Side-chain swaps in a nanobody directed at a Clp protease subunit

The target is the ATP-dependent Clp protease proteolytic subunit from Bacteria candidate phyla.

Target sequence: MQIVNYIASGFGIHDSLTVFGREHDAAVTITGYGPIMSMGVLILQAGDIRRMPSNSRMLLHPTSTRISGDIGRAEFHIEEARALYTMYTEIISERVRNAGKEMTPEDVSNLMQANAGVGTHLTSEQALEFGLIDEIV

Starting nanobody (VHH), numbered sequentially along the chain: EVQLVESGGGLVQAGGSLRLSCAASGSISRFAVMRWYRQAPGKQRELVASIIDSGSTNYVDSVKGRFTISRDNAENTLYLQMNSLKPEDTAVYYCWDRYKNDPNLYYWGQGTQVTVSS

Co-folded model of the target and the binder:
Amino acid sequence: MQIVNYIASGFGIHDSLTVFGREHDAAVTITGYGPIMSMGVLILQAGDIRRMPSNSRMLLHPTSTRISGDIGRAEFHIEEARALYTMYTEIISERVRNAGKEMTPEDVSNLMQANAGVGTHLTSEQALEFGLIDEIV
Amino acid sequence: EVQLVESGGGLVQAGGSLRLSCAASGSISRFAVMRWYRQAPGKQRELVASIIDSGSTNYVDSVKGRFTISRDNAENTLYLQMNSLKPEDTAVYYCWDRYKNDPNLYYWGQGTQVTVSS
Repeated sequence: MQIVNYIASGFGIHDSLTVFGREHDAAVTITGYGPIMSMGVLILQAGDIRRMPSNSRMLLHPTSTRISGDIGRAEFHIEEARALYTMYTEIISERVRNAGKEMTPEDVSNLMQANAGVGTHLTSEQALEFGLIDEIV
Repeated sequence: EVQLVESGGGLVQAGGSLRLSCAASGSISRFAVMRWYRQAPGKQRELVASIIDSGSTNYVDSVKGRFTISRDNAENTLYLQMNSLKPEDTAVYYCWDRYKNDPNLYYWGQGTQVTVSS
């Protein structure tokens, strides 16, 4: 299941950066260049200093899942995709709450599904206000 | 566990100045990000200014050119110099600090009232 493995790889990158920072007692700085979307938003959250250029956009949007094969394999992969989606919304909502805003995982999911499934665009200033970045560069 | 205590608030005439301090009970060199927020009556808490460990700063548009965030690692204190104060700056001001390497290890201060009279 390639799409589920892609999402899992995004979490793998996020966790690897977090563990590296702790093991080396090192601050991790991550800068998102260009459109920051999908797993890029999650990976950015692994940074101690999360940076975004002023002209960049952050997009909270749904991820597509393509599942094929036997019904048993398909059902297993759907449950894995749901678990990863839940973890994604939990991490994003937590970062927003750390910045003093009310935000549930459901609220994040609603932002991702907004505008007929296009999602929600954030300017660099909105991302800063949300607590999803720390610095506009 | 770190405690953050704000001070320096008070009543001031429009056009005046105040300097807020946020004293930490531990070393601030371990914080990745330090910020000031404010909350006016009936409004949501909003970001005012931030400073990261490199010393780089960001400000919301409503305070740019009037407010300056700074820190003193030796004194373990975060500052907000507020100049050219306006009635709309009236709020409770809070400091917020987040540790390196743990995005869930952050602290809020208890707040200090700033009141700007016309």

All structures and outcomes below are model predictions, untested by experiment.

Mutant 1. Modeling suggests that, upon S56P, the binder loses much of its affinity relative to the starting design, which serves as the first template. In CDR2, S56 hydrogen-bonds to target E135. Proline has no hydrogen-bond donor and constrains the backbone, either of which may explain why the mutant cannot be placed reliably on the target.

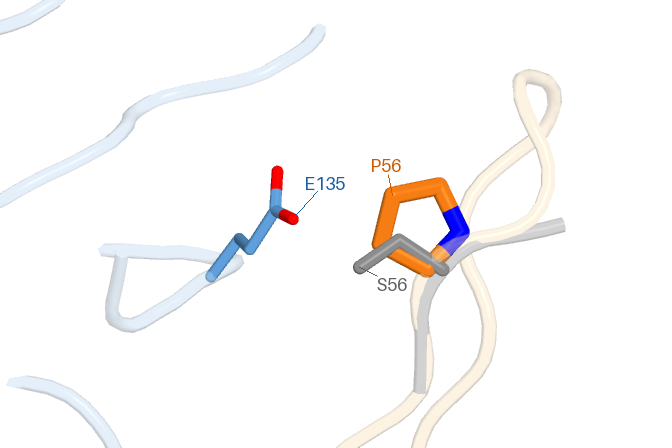
S56P near target E135, with the old side chain in gray, the new one in orange and the target residue in blue. Only one of the repeated predictions is pictured each time, with dashes for its possible hydrogen bonds; the text counts only contacts that most of the models share.

Mutant 2. The predicted affinity of the I52D mutant is far lower than the template's. The CDR2 residue I52 rests against target I49 and E135, whereas aspartate yields no dependable complex. The swap probably removes nonpolar cover from target I49 while bringing a negative charge up to an acidic surface.

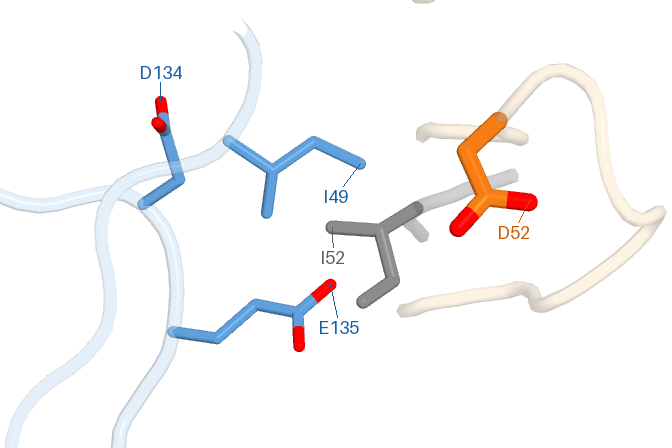
I52D with target I49, D134 and E135.

Mutant 3. For S56Q, the computed call is weaker binding than the template. Glutamine keeps the hydrogen bond to target E135 and also lies against that residue. In CDR3, however, N101 loses hydrogen bonds to the target's G21 backbone and D48, and binder N104 loses its bond to target E94. Accommodating the longer side chain may shift the binder at the expense of distant contacts.

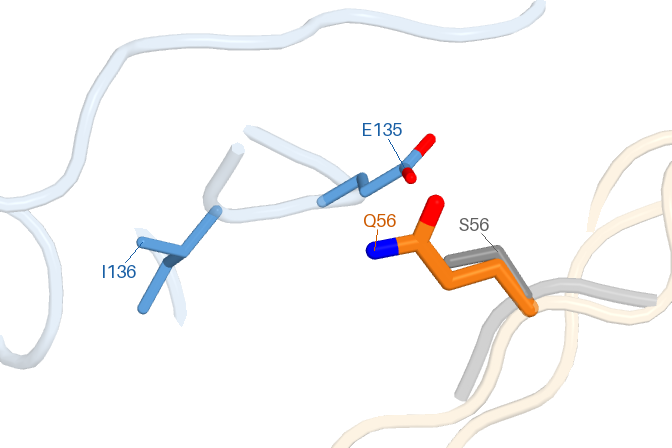
S56Q with target E135 and I136.

Mutant 4. The modeled interaction of the Y106I mutant gains strength over the template. In CDR3, Y106 both touches and hydrogen-bonds to target N98, and isoleucine keeps only the packing. That hydrogen bond thus appears dispensable, although the contacts do not explain the gain. Y106I is carried into the template.

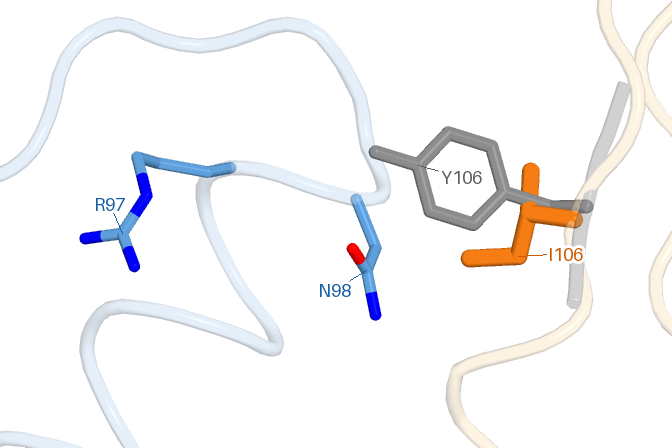
Y106I with target R97 and N98.

Mutant 5. Modeling suggests that the binder gains affinity upon S54Y. The CDR2 serine has no persistent contact with the target, while tyrosine lies against target I49 and E135 and hydrogen-bonds to the latter. Its ring and hydroxyl plausibly suit a spot where a nonpolar side chain adjoins a carboxylate. The template now carries S54Y/Y106I.

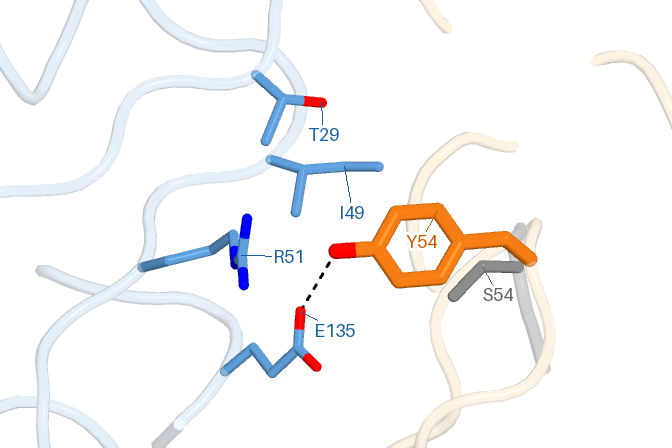
S54Y with target T29, I49, R51 and E135.

Mutant 6. Compared with the template, the S56E mutant has far lower predicted affinity. Serine's hydrogen bond to target E135 gives way to a likely repulsion between carboxylates, and no convincing binding mode emerges. Together with the proline and glutamine results, this suggests that the position needs a small, uncharged hydrogen-bond donor.

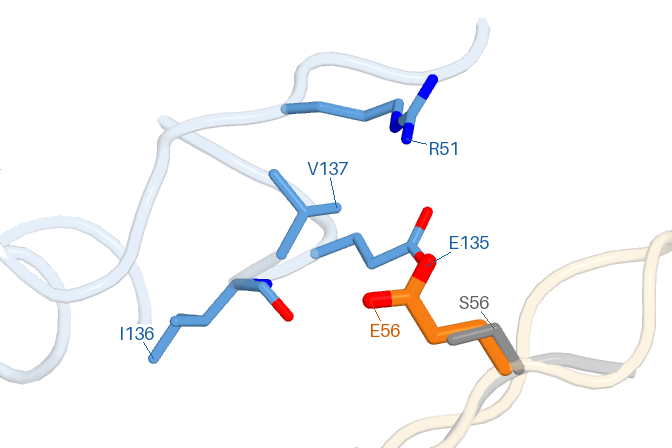
S56E with target R51, E135, I136 and V137.

Mutant 7. For V33F, the prediction is greatly weakened binding relative to the template. V33, in CDR1, sits against target D134, and with phenylalanine the binder's placement becomes uncertain. The ring may be too large for a site where binder R35 and R98 also converge on that aspartate.

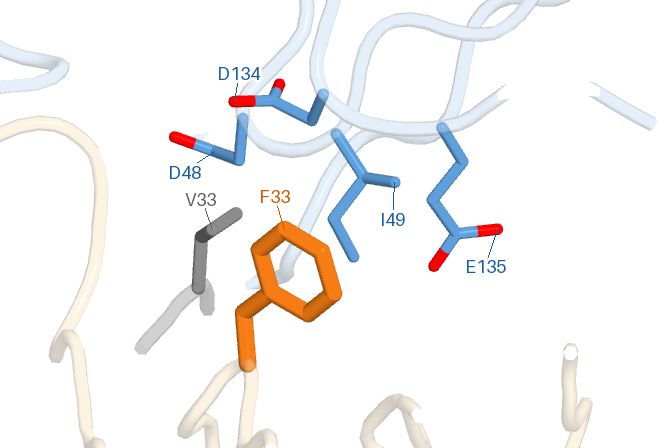
V33F with target D48, I49, D134 and E135.

Mutant 8. The modeled interaction of the N101K mutant keeps roughly the strength of the template. In CDR3, N101 nestles against target G21 and R22 and hydrogen-bonds, through side chain or backbone, with target G21, R22, A26 and D48. Lysine trades this network for packing and a salt bridge with target D25. Binder V60 and K100 also lose touch with target E129 and A27, respectively. The new charge pair may offset these losses, but the template keeps asparagine.

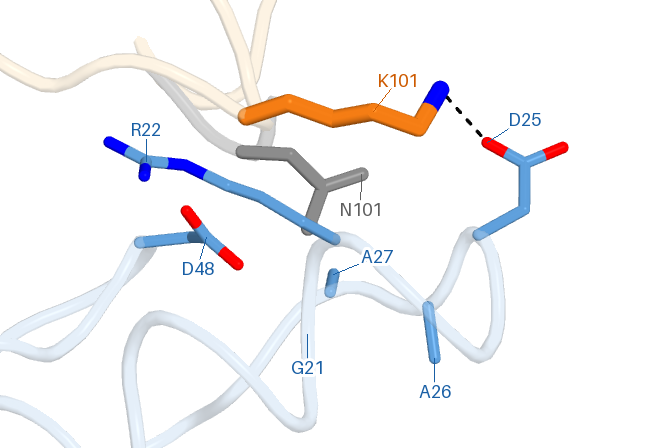
N101K with target G21, R22, D25, A26, A27 and D48.

Mutant 9. Modeling suggests that, upon V33N, the binder's affinity falls sharply. Asparagine is close in size to the valine that meets target D134, yet it gives no well-defined complex. Burying a polar amide here may be costly. With the phenylalanine result, this points to a need for a side chain that is both compact and nonpolar.

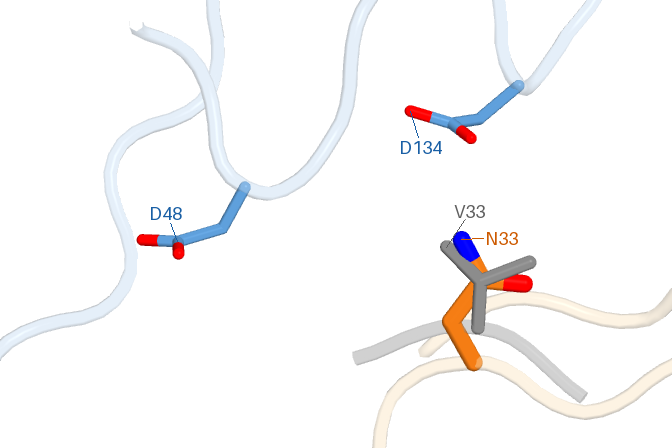
V33N with target D48 and D134.

Mutant 10. The predicted affinity of the D102N mutant is about the same as the template's. D102, in CDR3, only grazes target R22 and D48, and asparagine just brushes the latter. The charge seems to matter little at so marginal a contact, and the swap is not kept.

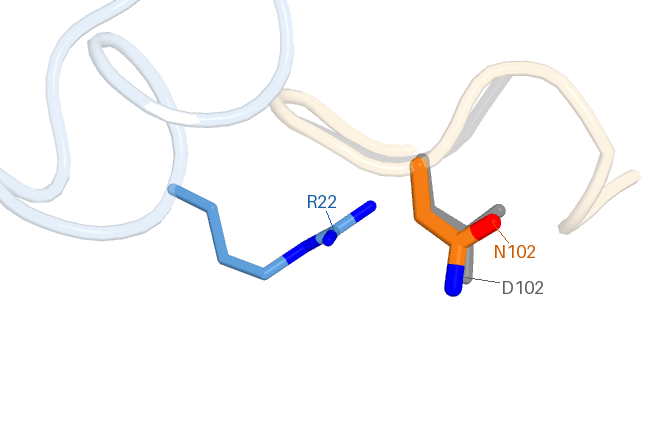
D102N with target R22.

Mutant 11. For R98F, the computed call is much weaker binding than the template. The CDR3 arginine forms a salt bridge with target D134 and a hydrogen bond to the backbone of target D48, despite lying near the like charge of target R50. Phenylalanine can supply neither bond, and the mutant finds no reliable position. These polar contacts probably outweigh any repulsion that the swap relieves.

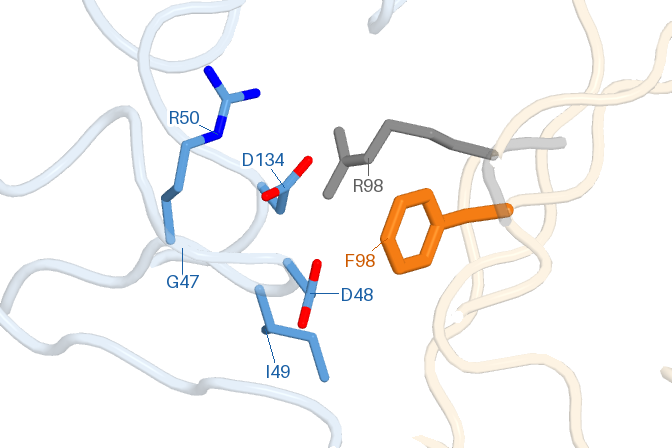
R98F with target G47, D48, I49, R50 and D134.

Mutant 12. The interaction made by the A32L mutant is predicted to gain strength over the template. In CDR1, alanine touches only target D48, whereas leucine also reaches target A27 and I49. The added nonpolar packing apparently outweighs the loss of a hydrogen bond between binder N101 and the target's G21 backbone. The template becomes A32L/S54Y/Y106I.

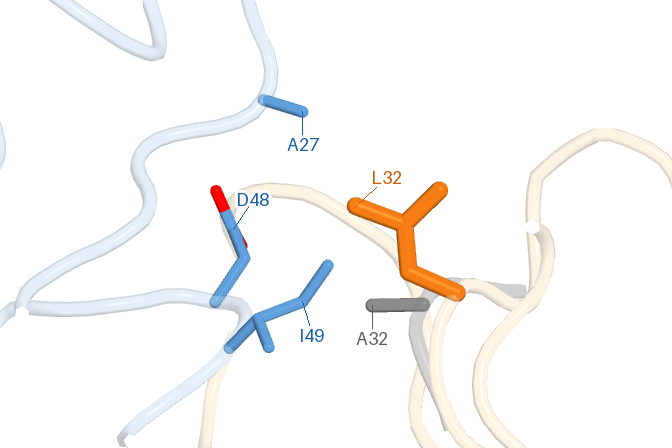
A32L with target A27, D48 and I49.

Mutant 13. Modeling suggests that the binder retains about the same affinity upon N104S. The CDR3 asparagine hydrogen-bonds to target E94 and N98 and leans on the former, while serine makes no lasting contact. The contacts alone do not explain this tolerance, though such bonds may be worth little where water can replace them. The template keeps N104.

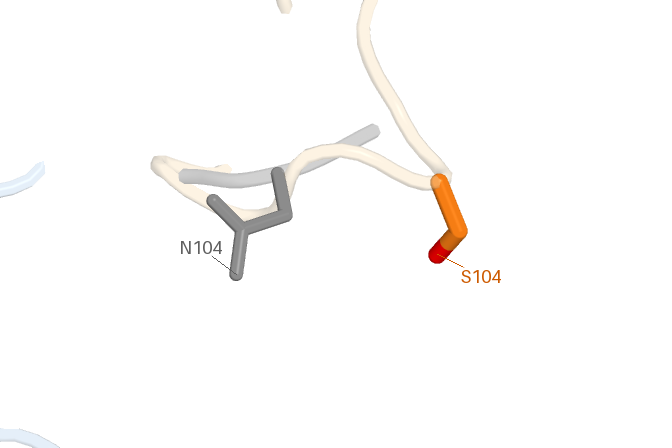
N104S, with no target residue close enough to be drawn.

Mutant 14. The W96R mutant's computed affinity is far below the template's. W96, in CDR3, hydrogen-bonds to the backbone of target N98. Arginine can also donate hydrogen bonds, but no trustworthy complex results. The rigid shape of the indole may matter, or a positive charge may be poorly tolerated here.

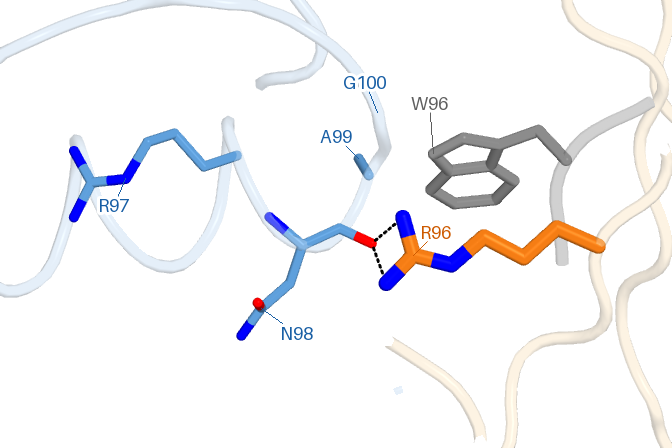
W96R with target R97, N98, A99 and G100.

Mutant 15. For Y54A, the prediction is weakened binding relative to the template. Alanine gives up tyrosine's packing against target I49 and E135 and its hydrogen bond to the latter. Like the original serine, it seems too short to reach the target, which supports the value of the tyrosine contacts. The template keeps Y54.

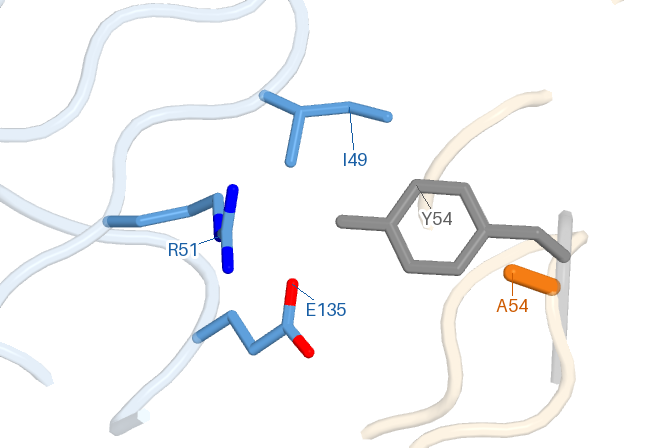
Y54A with target I49, R51 and E135.

The best design overall is A32L/S54Y/Y106I. It is predicted to bind far better than the starting nanobody, and its interface is modeled with confidence.

Final sequence: EVQLVESGGGLVQAGGSLRLSCAASGSISRFLVMRWYRQAPGKQRELVASIIDYGSTNYVDSVKGRFTISRDNAENTLYLQMNSLKPEDTAVYYCWDRYKNDPNLIYWGQGTQVTVSS

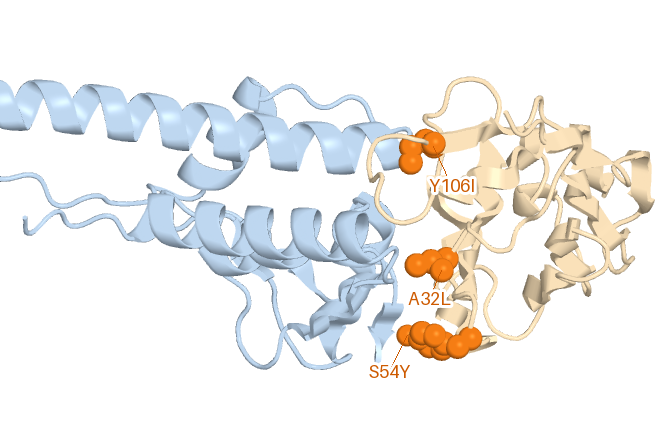
The final complex, with the target in pale blue, the binder in pale orange and the side chains changed by A32L/S54Y/Y106I as orange spheres.

The predictions favor a binder that meets the target's acidic D48, D134 and E135 with positive charges and hydrogen-bond donors while covering the neighboring I49. Binder R35 and R98 both pair with target D134, although only R98 is probed by a swap. Around them, the favored binder residues are a compact nonpolar valine at 33, a hydrophobic isoleucine at 52 and a small serine at 56. Larger side chains help where the originals fall short, with leucine at 32 and tyrosine at 54 both reaching target I49.

Near target N98, the predictions favor tryptophan at binder position 96 and isoleucine over tyrosine at 106. Binder positions 101, 102 and 104 tolerate the polar swaps tried, without gain. The changes to avoid in the binder are acidic residues at 52 or 56, proline or a longer side chain at 56, a bulky or polar residue at 33, a short one at 54, and the loss of W96 or R98.